Client: The target is a C-type lysozyme inhibitor domain-containing protein from Dyadobacter.

Target sequence: MTARLLAFELTFCIAASLHGCSKNEPAVMCTEEFRSVTLLVPGDSLTTAYTVRLSNSDTIRYSQRWGLGGNHYIVLDDSYQPKLSGGVDNFRFIGTRAGQVVVSEDYVIKADQCHIEKISGKTEL

Starting nanobody: QLQLVESGGGLVQAGGSMRLSCAASRNMRFYLMGWHRQAPGKQRELVAKIQGRNTEYADSVKGRFTISRDNTKNTVYLQMNSLKVEDTAVYYCAAMARYRDQEYWGQGTQVTVSS

Modelled complex:
């Protein structure tokens, strides 16, 4: 009886080792990475740019003071991770030139405990 | 509140080098960190930024300037080499909070490049 229980525990441990014993709950350590989802928009600079979380109309704008130029725009970055943590949602990037919408691009973005991740959506137009 | 204090500015001859330091009052782990500058009569412009392992530079300084950080010392550096007169500006250390609802700025340090 005792040997059978040890065999079951060894079998469980071996199977867990093969499938996830090494995964038993290490402390989550977030990298210092500050991840961004970006879009290259060719042509003249956008006069406004923002992202809408479609499920709740939350509107996200990024300061242009942190832009280096070159037509790259932030769709969403890790500053949003806490609001999305553990979830996935649909986002729409809106860009205008002189009051006209010239970019409307949809994204599916999820977040784990540390970072956002783009599930779908363009990197450039 | 995050406080940022720049140091290392001063007068340097063209072609010279200078290192700026930015001491942060607490851990910078989740901040986007950067150096901005404002030359006389011009708008403030981003020079370099660092987020995690990624660095990016304005075209005007690529190959001459290097941004780095030491999170154990809560310090961001700007190594400036092959300095030009047009690099003369007040240089500001800045941080963007992870949640994008707060920017933090140092008071600036003057860099003057003489011909």
């Amino acid at each position: 009886m005792t040997a059978r229980l040890l065999a079951f525990e060894l079998t469980f441990c071996i199977a867990a080792s093969l499938h996830g014993c090494s995964k038993n709950e290490p402390a989550v350590m977030c990298t210092e990475e500050f991840r961004s989802v970006t879009l290259l928009v060719p042509g003249d600079s956008l006069t406004t740019a923002y992202t809408v979380r479609l499920s709740n109309s939350d509107t996200i704008r990024y300061s242009q003071r942190w832009g280096l130029g070159g037509n790259h725009y932030i769709v969403l970055d890790d500053s949003y991770q806490p609001k999305l943590s553990g979830g996935v949602d649909n986002f729409r990037f809106i860009g205008t030139r002189a009051g006209q919408v010239v970019v409307s691009e949809d994204y599916v973005i999820k977040a784990d405990q540390c970072h956002i991740e783009k599930i779908s959506g363009k990197t450039e137009l | 509140q995050l406080q940022l204090v720049e140091s290392g500015g001063g007068l340097v001859q063209a072609g010279g080098s200078m290192r700026l330091s930015c001491a942060a009052s607490r851990n910078m782990r989740f901040y986007l960190m950067g150096w901005h500058r404002q030359a006389p009569g011009k708008q403030r412009e981003l020079v370099a930024k660092i987020q995690g392992r990624n660095t990016e530079y304005a075209d005007s300084v690529k190959g001459r300037f290097t941004i780095s950080r030491d999170n154990t010392k809560n310090t961001v550096y700007l190594q400036m080499n092959s300095l030009k007169v047009e690099d003369t500006a007040v240089y500001y250390c800045a941080a963007m909070a992870r949640y994008r609802d707060q920017e933090y700025w140092g008071q600036g340090t003057q860099v003057t490049v003489s011909s």

Consultant: Every structure and every effect on binding discussed here comes from computation, not from measurement.

Client: The first round is L32Y in the binder's CDR1, numbering sequentially along each chain. How does it fare?

Consultant: It ranks lower than the start, which remains our reference, the best design so far. Leu32 rests against target Trp66, and with tyrosine the binder cannot be placed reliably. The larger ring may fit poorly there.

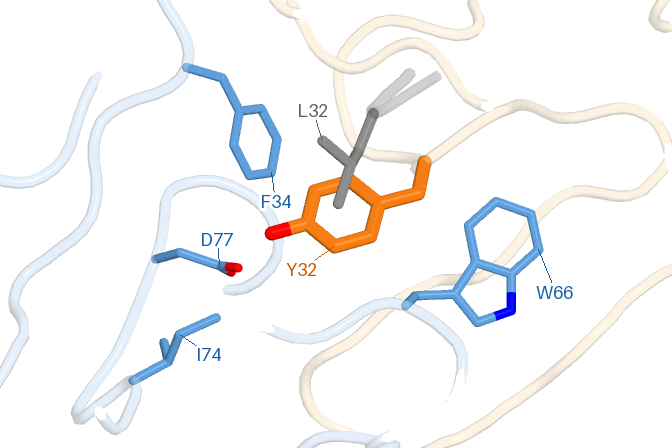
L32Y near target Phe34 and Trp66, with the old side chain gray, the new one orange and target residues blue. Dashes in these pictures mark polar contacts in a single prediction; the discussion ignores those that don't recur across predictions.

Client: What about Q51E, in CDR2?

Consultant: It ranks higher and becomes the reference. Gln51 lay against target Phe34, whereas Glu51 sits near target Asp77, a pairing of like charges that hardly explains a gain. But the binder also shifts: its Phe30 meets target Phe34, and its Arg98 hydrogen-bonds to the backbone of target Ser63. These may outweigh the contacts lost by binder His36 and Glu103, with target Arg65 and Ser63 respectively.

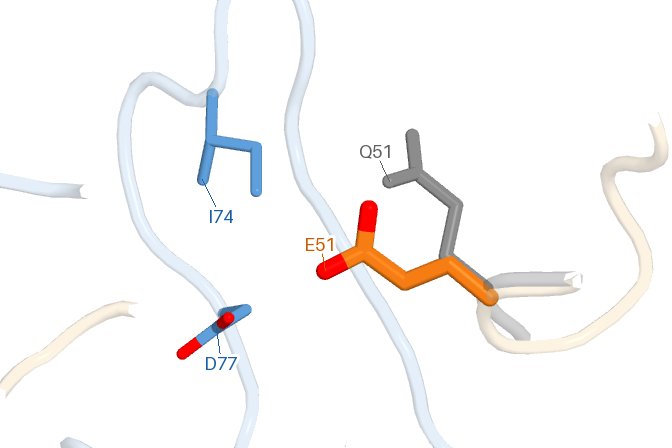
Q51E near target Ile74 and Asp77, with the old binder laid onto the new pose.

Client: With Glu51 kept, what does R29N do in CDR1?

Consultant: Predicted binding is much weaker. Arg29 hydrogen-bonds to the backbone of target Cys114, and the variant has no dependable placement. Asparagine may lack the necessary reach or charge.

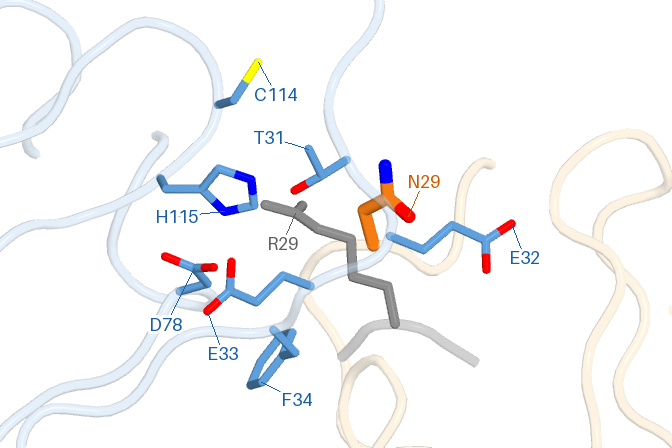
R29N with target Glu32, Glu33 and Cys114.

Client: And a larger residue there, R29Y?

Consultant: That ranks far lower too. The reference's bond to target Cys114 gives way to an uncertain complex, suggesting that size alone cannot replace arginine's flexible, positively charged side chain.

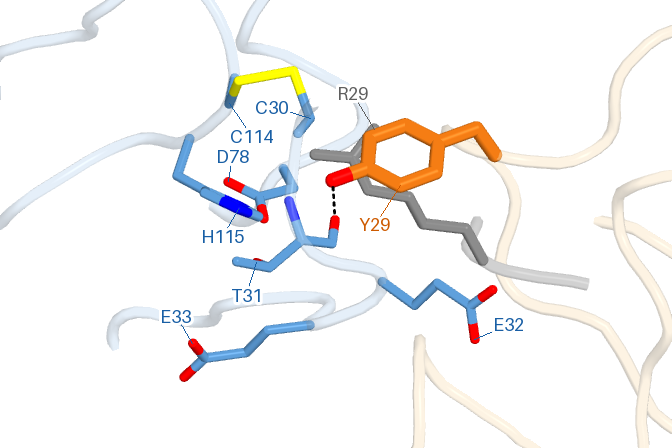
R29Y with target Glu32, Asp78 and Cys114.

Client: How does R29G/L32D compare?

Consultant: It ranks far worse, with no clear binding arrangement. Glycine removes the side chain that reaches target Cys114, while aspartate puts a charge where leucine covered target Trp66. Either could be responsible.

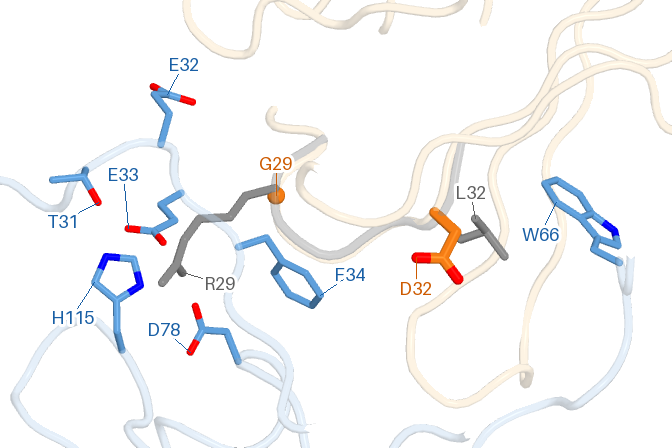
R29G/L32D laid onto the reference pose, with target Glu32, Phe34 and Trp66.

Client: What happens with A95Y, in CDR3?

Consultant: Predicted binding is far weaker. Ala95 only grazes target Trp66, and the tyrosine variant cannot be positioned with confidence. There may be too little room for a ring at the base of the loop.

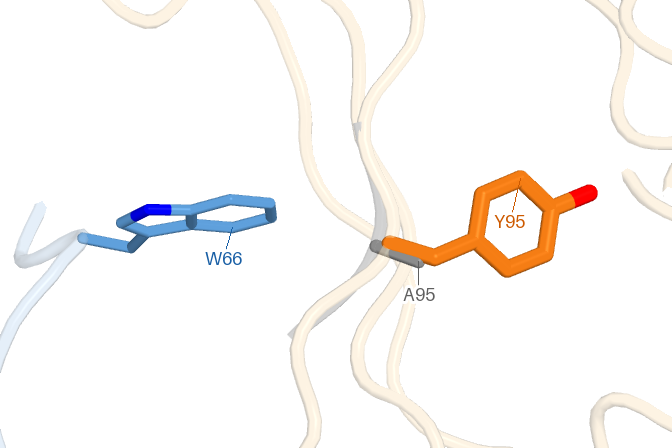
A95Y laid onto the reference pose, beside target Trp66.

Client: And the charge reversal E56R, in CDR2?

Consultant: This round ranks lower. Glu56 lies against target Leu68, which arginine scarcely reaches. Binder Asn71 also loses its packing with target Glu32, as does binder Glu103 with target Trp66. The cost may come from a looser fit as much as from charge.

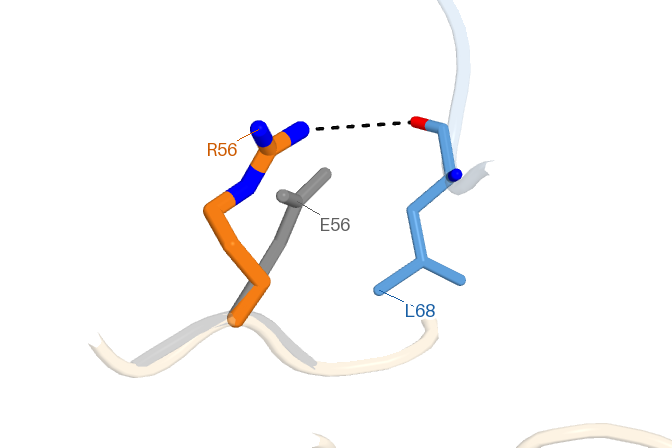
E56R beside target Leu68, with the old binder laid onto the new pose.

Client: What does G34F do, at the end of CDR1?

Consultant: It ranks far below the reference. Binder Gly34 is just within reach of target Trp66, and adding a phenyl ring leaves the complex unresolved. Glycine plausibly leaves space that the tryptophan needs.

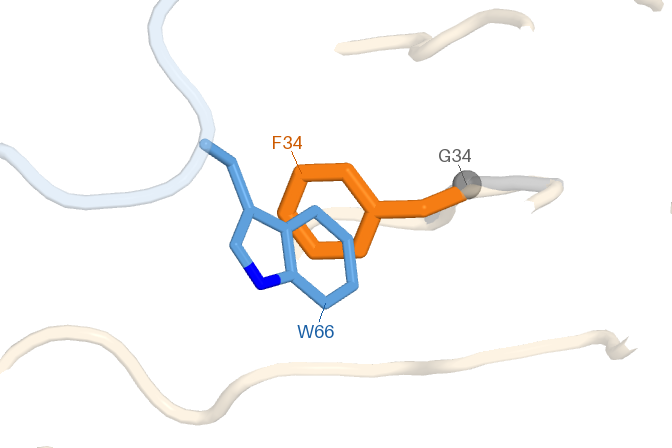
G34F laid onto the reference pose, beside target Trp66.

Client: How about D101S, in CDR3?

Consultant: Predicted binding is weaker. Asp101 touches and hydrogen-bonds to target Ser63 and forms a salt bridge with target Arg65. Serine's contacts are uncertain, but a neutral hydroxyl cannot supply that charge pairing, which may explain the loss.

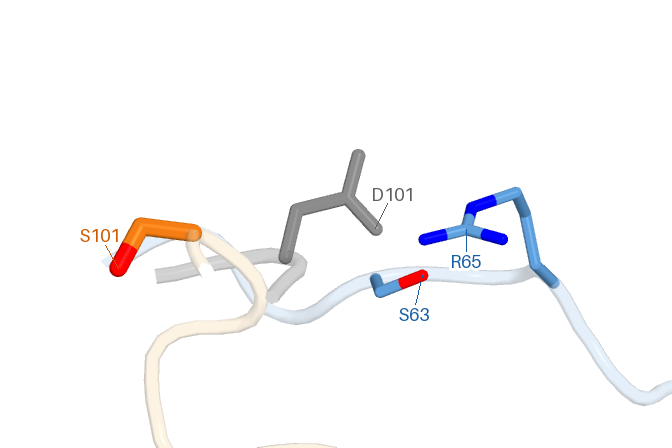
D101S laid onto the reference pose, with target Ser63 and Arg65.

Client: And R98H, in the same loop?

Consultant: It ranks worse. Arg98 lies against target Tyr62 and Ile74 and bonds to the backbone of target Ser63, partly through its own backbone. No trustworthy arrangement emerges with histidine, which is probably too short to span those partners.

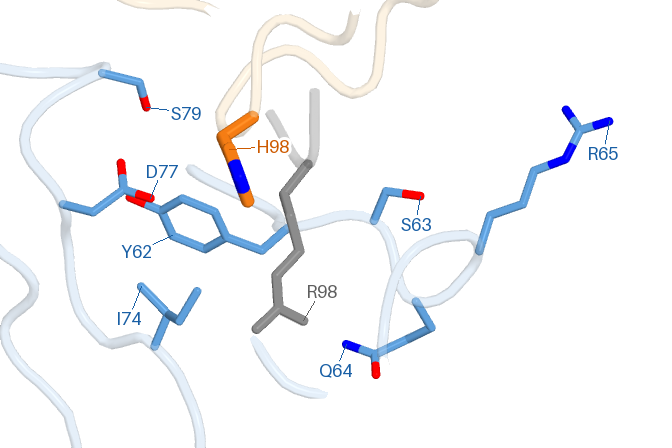
R98H with target Tyr62, Ser63 and Ile74.

Client: What comes of changing both ends of CDR3 with A94L/E103I?

Consultant: The pair ranks far lower, and its placement is unclear. In the reference, both residues touch target Trp66; Glu103 also hydrogen-bonds to it and forms a salt bridge with target Arg65. Leucine may crowd the ring, and isoleucine can make neither polar interaction, but this round cannot separate the effects.

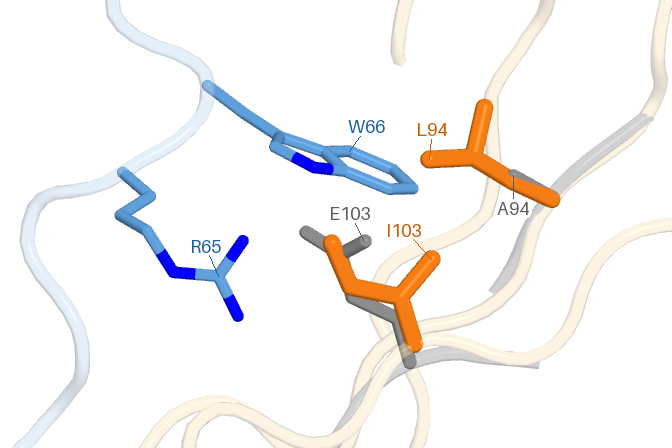
A94L/E103I laid onto the reference pose, with target Arg65 and Trp66.

Client: What about R29Y/E51R?

Consultant: Predicted binding is much weaker. Arg51 might in principle suit target Asp77 better than glutamate does, but there is no reliable complex to show it. R29Y, which removes the arginine bonded to target Cys114, was already costly alone, so we learn little about Arg51.

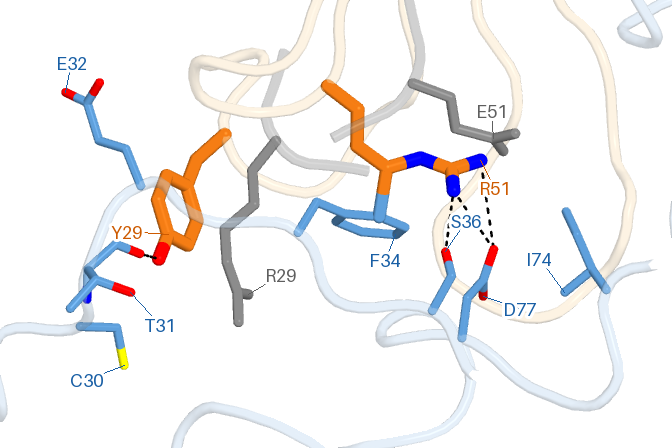
R29Y/E51R with target Glu32, Phe34 and Asp77.

Client: How does M96L/E103D do, in CDR3?

Consultant: It ranks better, and both substitutions enter the reference. Met96 touched target Ser63, Arg65 and Trp66; leucine keeps the latter two. The shorter Asp103 retains the salt bridge to target Arg65 but gives up glutamate's contacts with Trp66. The contacts alone don't explain the gain, and this round credits neither substitution individually.

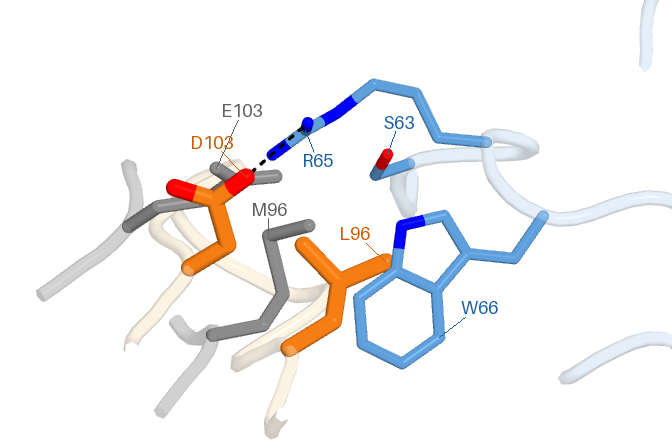
M96L/E103D with target Ser63, Arg65 and Trp66.

Client: From there, what does G52L do in CDR2?

Consultant: It ranks much worse. Gly52 has no consistent contact with the target, yet leucine leaves the binder's position in doubt. Perhaps the loop needs glycine's small size or backbone freedom.

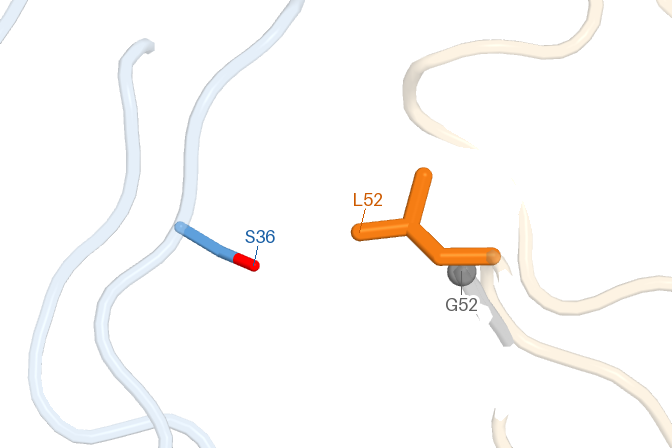
G52L laid onto the reference pose, near target Ser36.

Client: And K49Y/Y99F, across CDR2 and CDR3?

Consultant: Predicted binding is weaker. Tyr49 keeps lysine's contact with target Leu68 but loses its hydrogen bond to the backbone of target Trp66. Phe99, lacking the hydroxyl, leaves target Tyr62 and Ser79 for Ile60. Binder Glu56 also parts from target Leu68. New contacts from binder Asn71 to target Glu32 and binder Leu96 to target Ser63 apparently don't compensate. Either substitution could carry the cost.

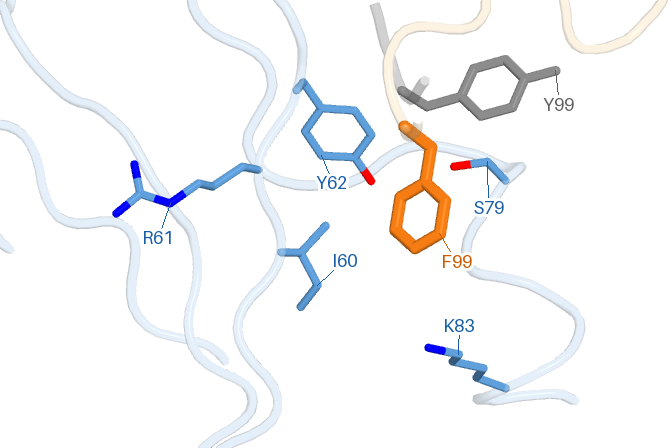
Y99F with target Ile60, Tyr62 and Ser79.

Client: What if methionine returns through L96M, with Asp103 kept?

Consultant: That ranks far lower. Methionine still touches target Trp66 but trades target Arg65 for Ser63. Binder Tyr99 loses target Tyr62 and Ser79, although binder Asn71 gains a hydrogen bond to target Glu32. This isolates position 96: alongside Asp103, leucine is strongly preferred, perhaps because its branched shape seats the loop better.

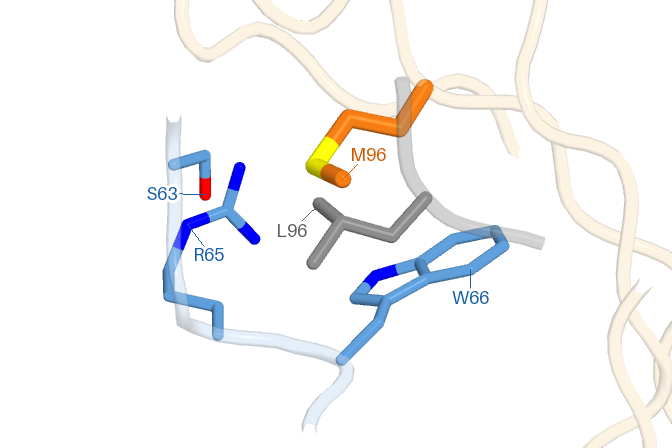
L96M with target Ser63, Arg65 and Trp66.

Client: How does R29N fare on the current reference?

Consultant: Again, predicted binding is much weaker. Arg29 now lies against target Glu33 and Phe34, and asparagine once more yields no convincing complex. The arginine's partners vary, but its length and charge seem suited to this acidic loop.

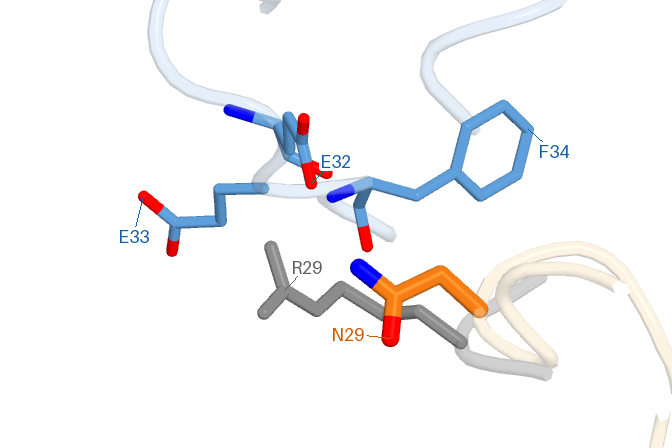
R29N laid onto the reference pose, with target Glu32, Glu33 and Phe34.

Client: And next door, F30E?

Consultant: It ranks far higher and becomes the reference. Glu30 rests against target Phe34 as phenylalanine did, so that contact needs no ring. Meanwhile binder Asn27 gains a hydrogen bond to the backbone of target Glu32, and binder Arg29 forms a salt bridge with the same glutamate. The benefit may be indirect, through a better arrangement of CDR1.

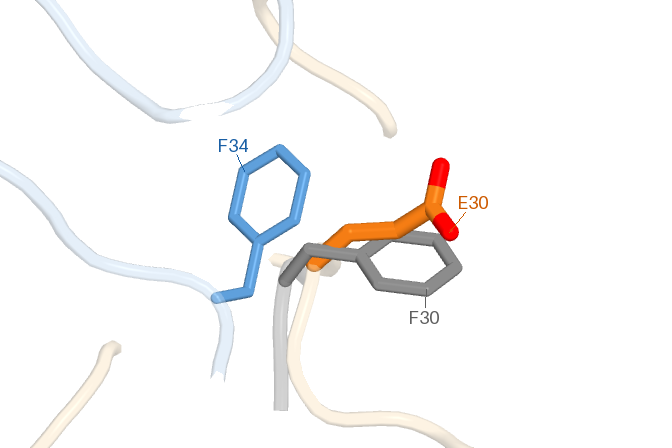
F30E beside target Phe34.

Client: Which design ranks best overall?

Consultant: The one carrying F30E/Q51E/M96L/E103D. It ranks far above the start, and its interface is predicted with confidence.

Its sequence: QLQLVESGGGLVQAGGSMRLSCAASRNMREYLMGWHRQAPGKQRELVAKIEGRNTEYADSVKGRFTISRDNTKNTVYLQMNSLKVEDTAVYYCAALARYRDQDYWGQGTQVTVSS

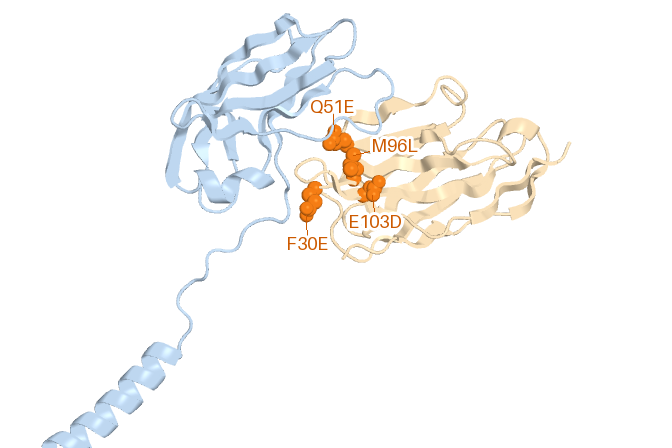
The whole final complex, with the target pale blue, the binder pale orange and side chains that differ from the start as orange spheres.

Client: So what does this target want from a binder?

Consultant: The predictions favor a largely nonpolar seat for target Trp66, formed by binder Leu32, His36, Leu46, Ala94 and Leu96, with Lys49 bonding to the tryptophan's backbone. They favor acidic side chains at binder positions 101 and 103 to pair with target Arg65. Around this core, binder Arg98 bonds to the backbone of target Ser63, binder Tyr99 meets target Phe34, Tyr62 and Ser79, and binder Glu56 lies against target Leu68.

At the target's Glu32 to Phe34 loop, they favor arginine at binder position 29 with glutamate beside it at 30. Glutamate is also preferred over glutamine at 51, though no direct contact explains why.

They disfavor bulky replacements for binder Gly34, Gly52 and Ala95, tyrosine at 32, arginine at 56, histidine at 98, serine at 101, methionine at 96 alongside Asp103, and every tested replacement of Arg29.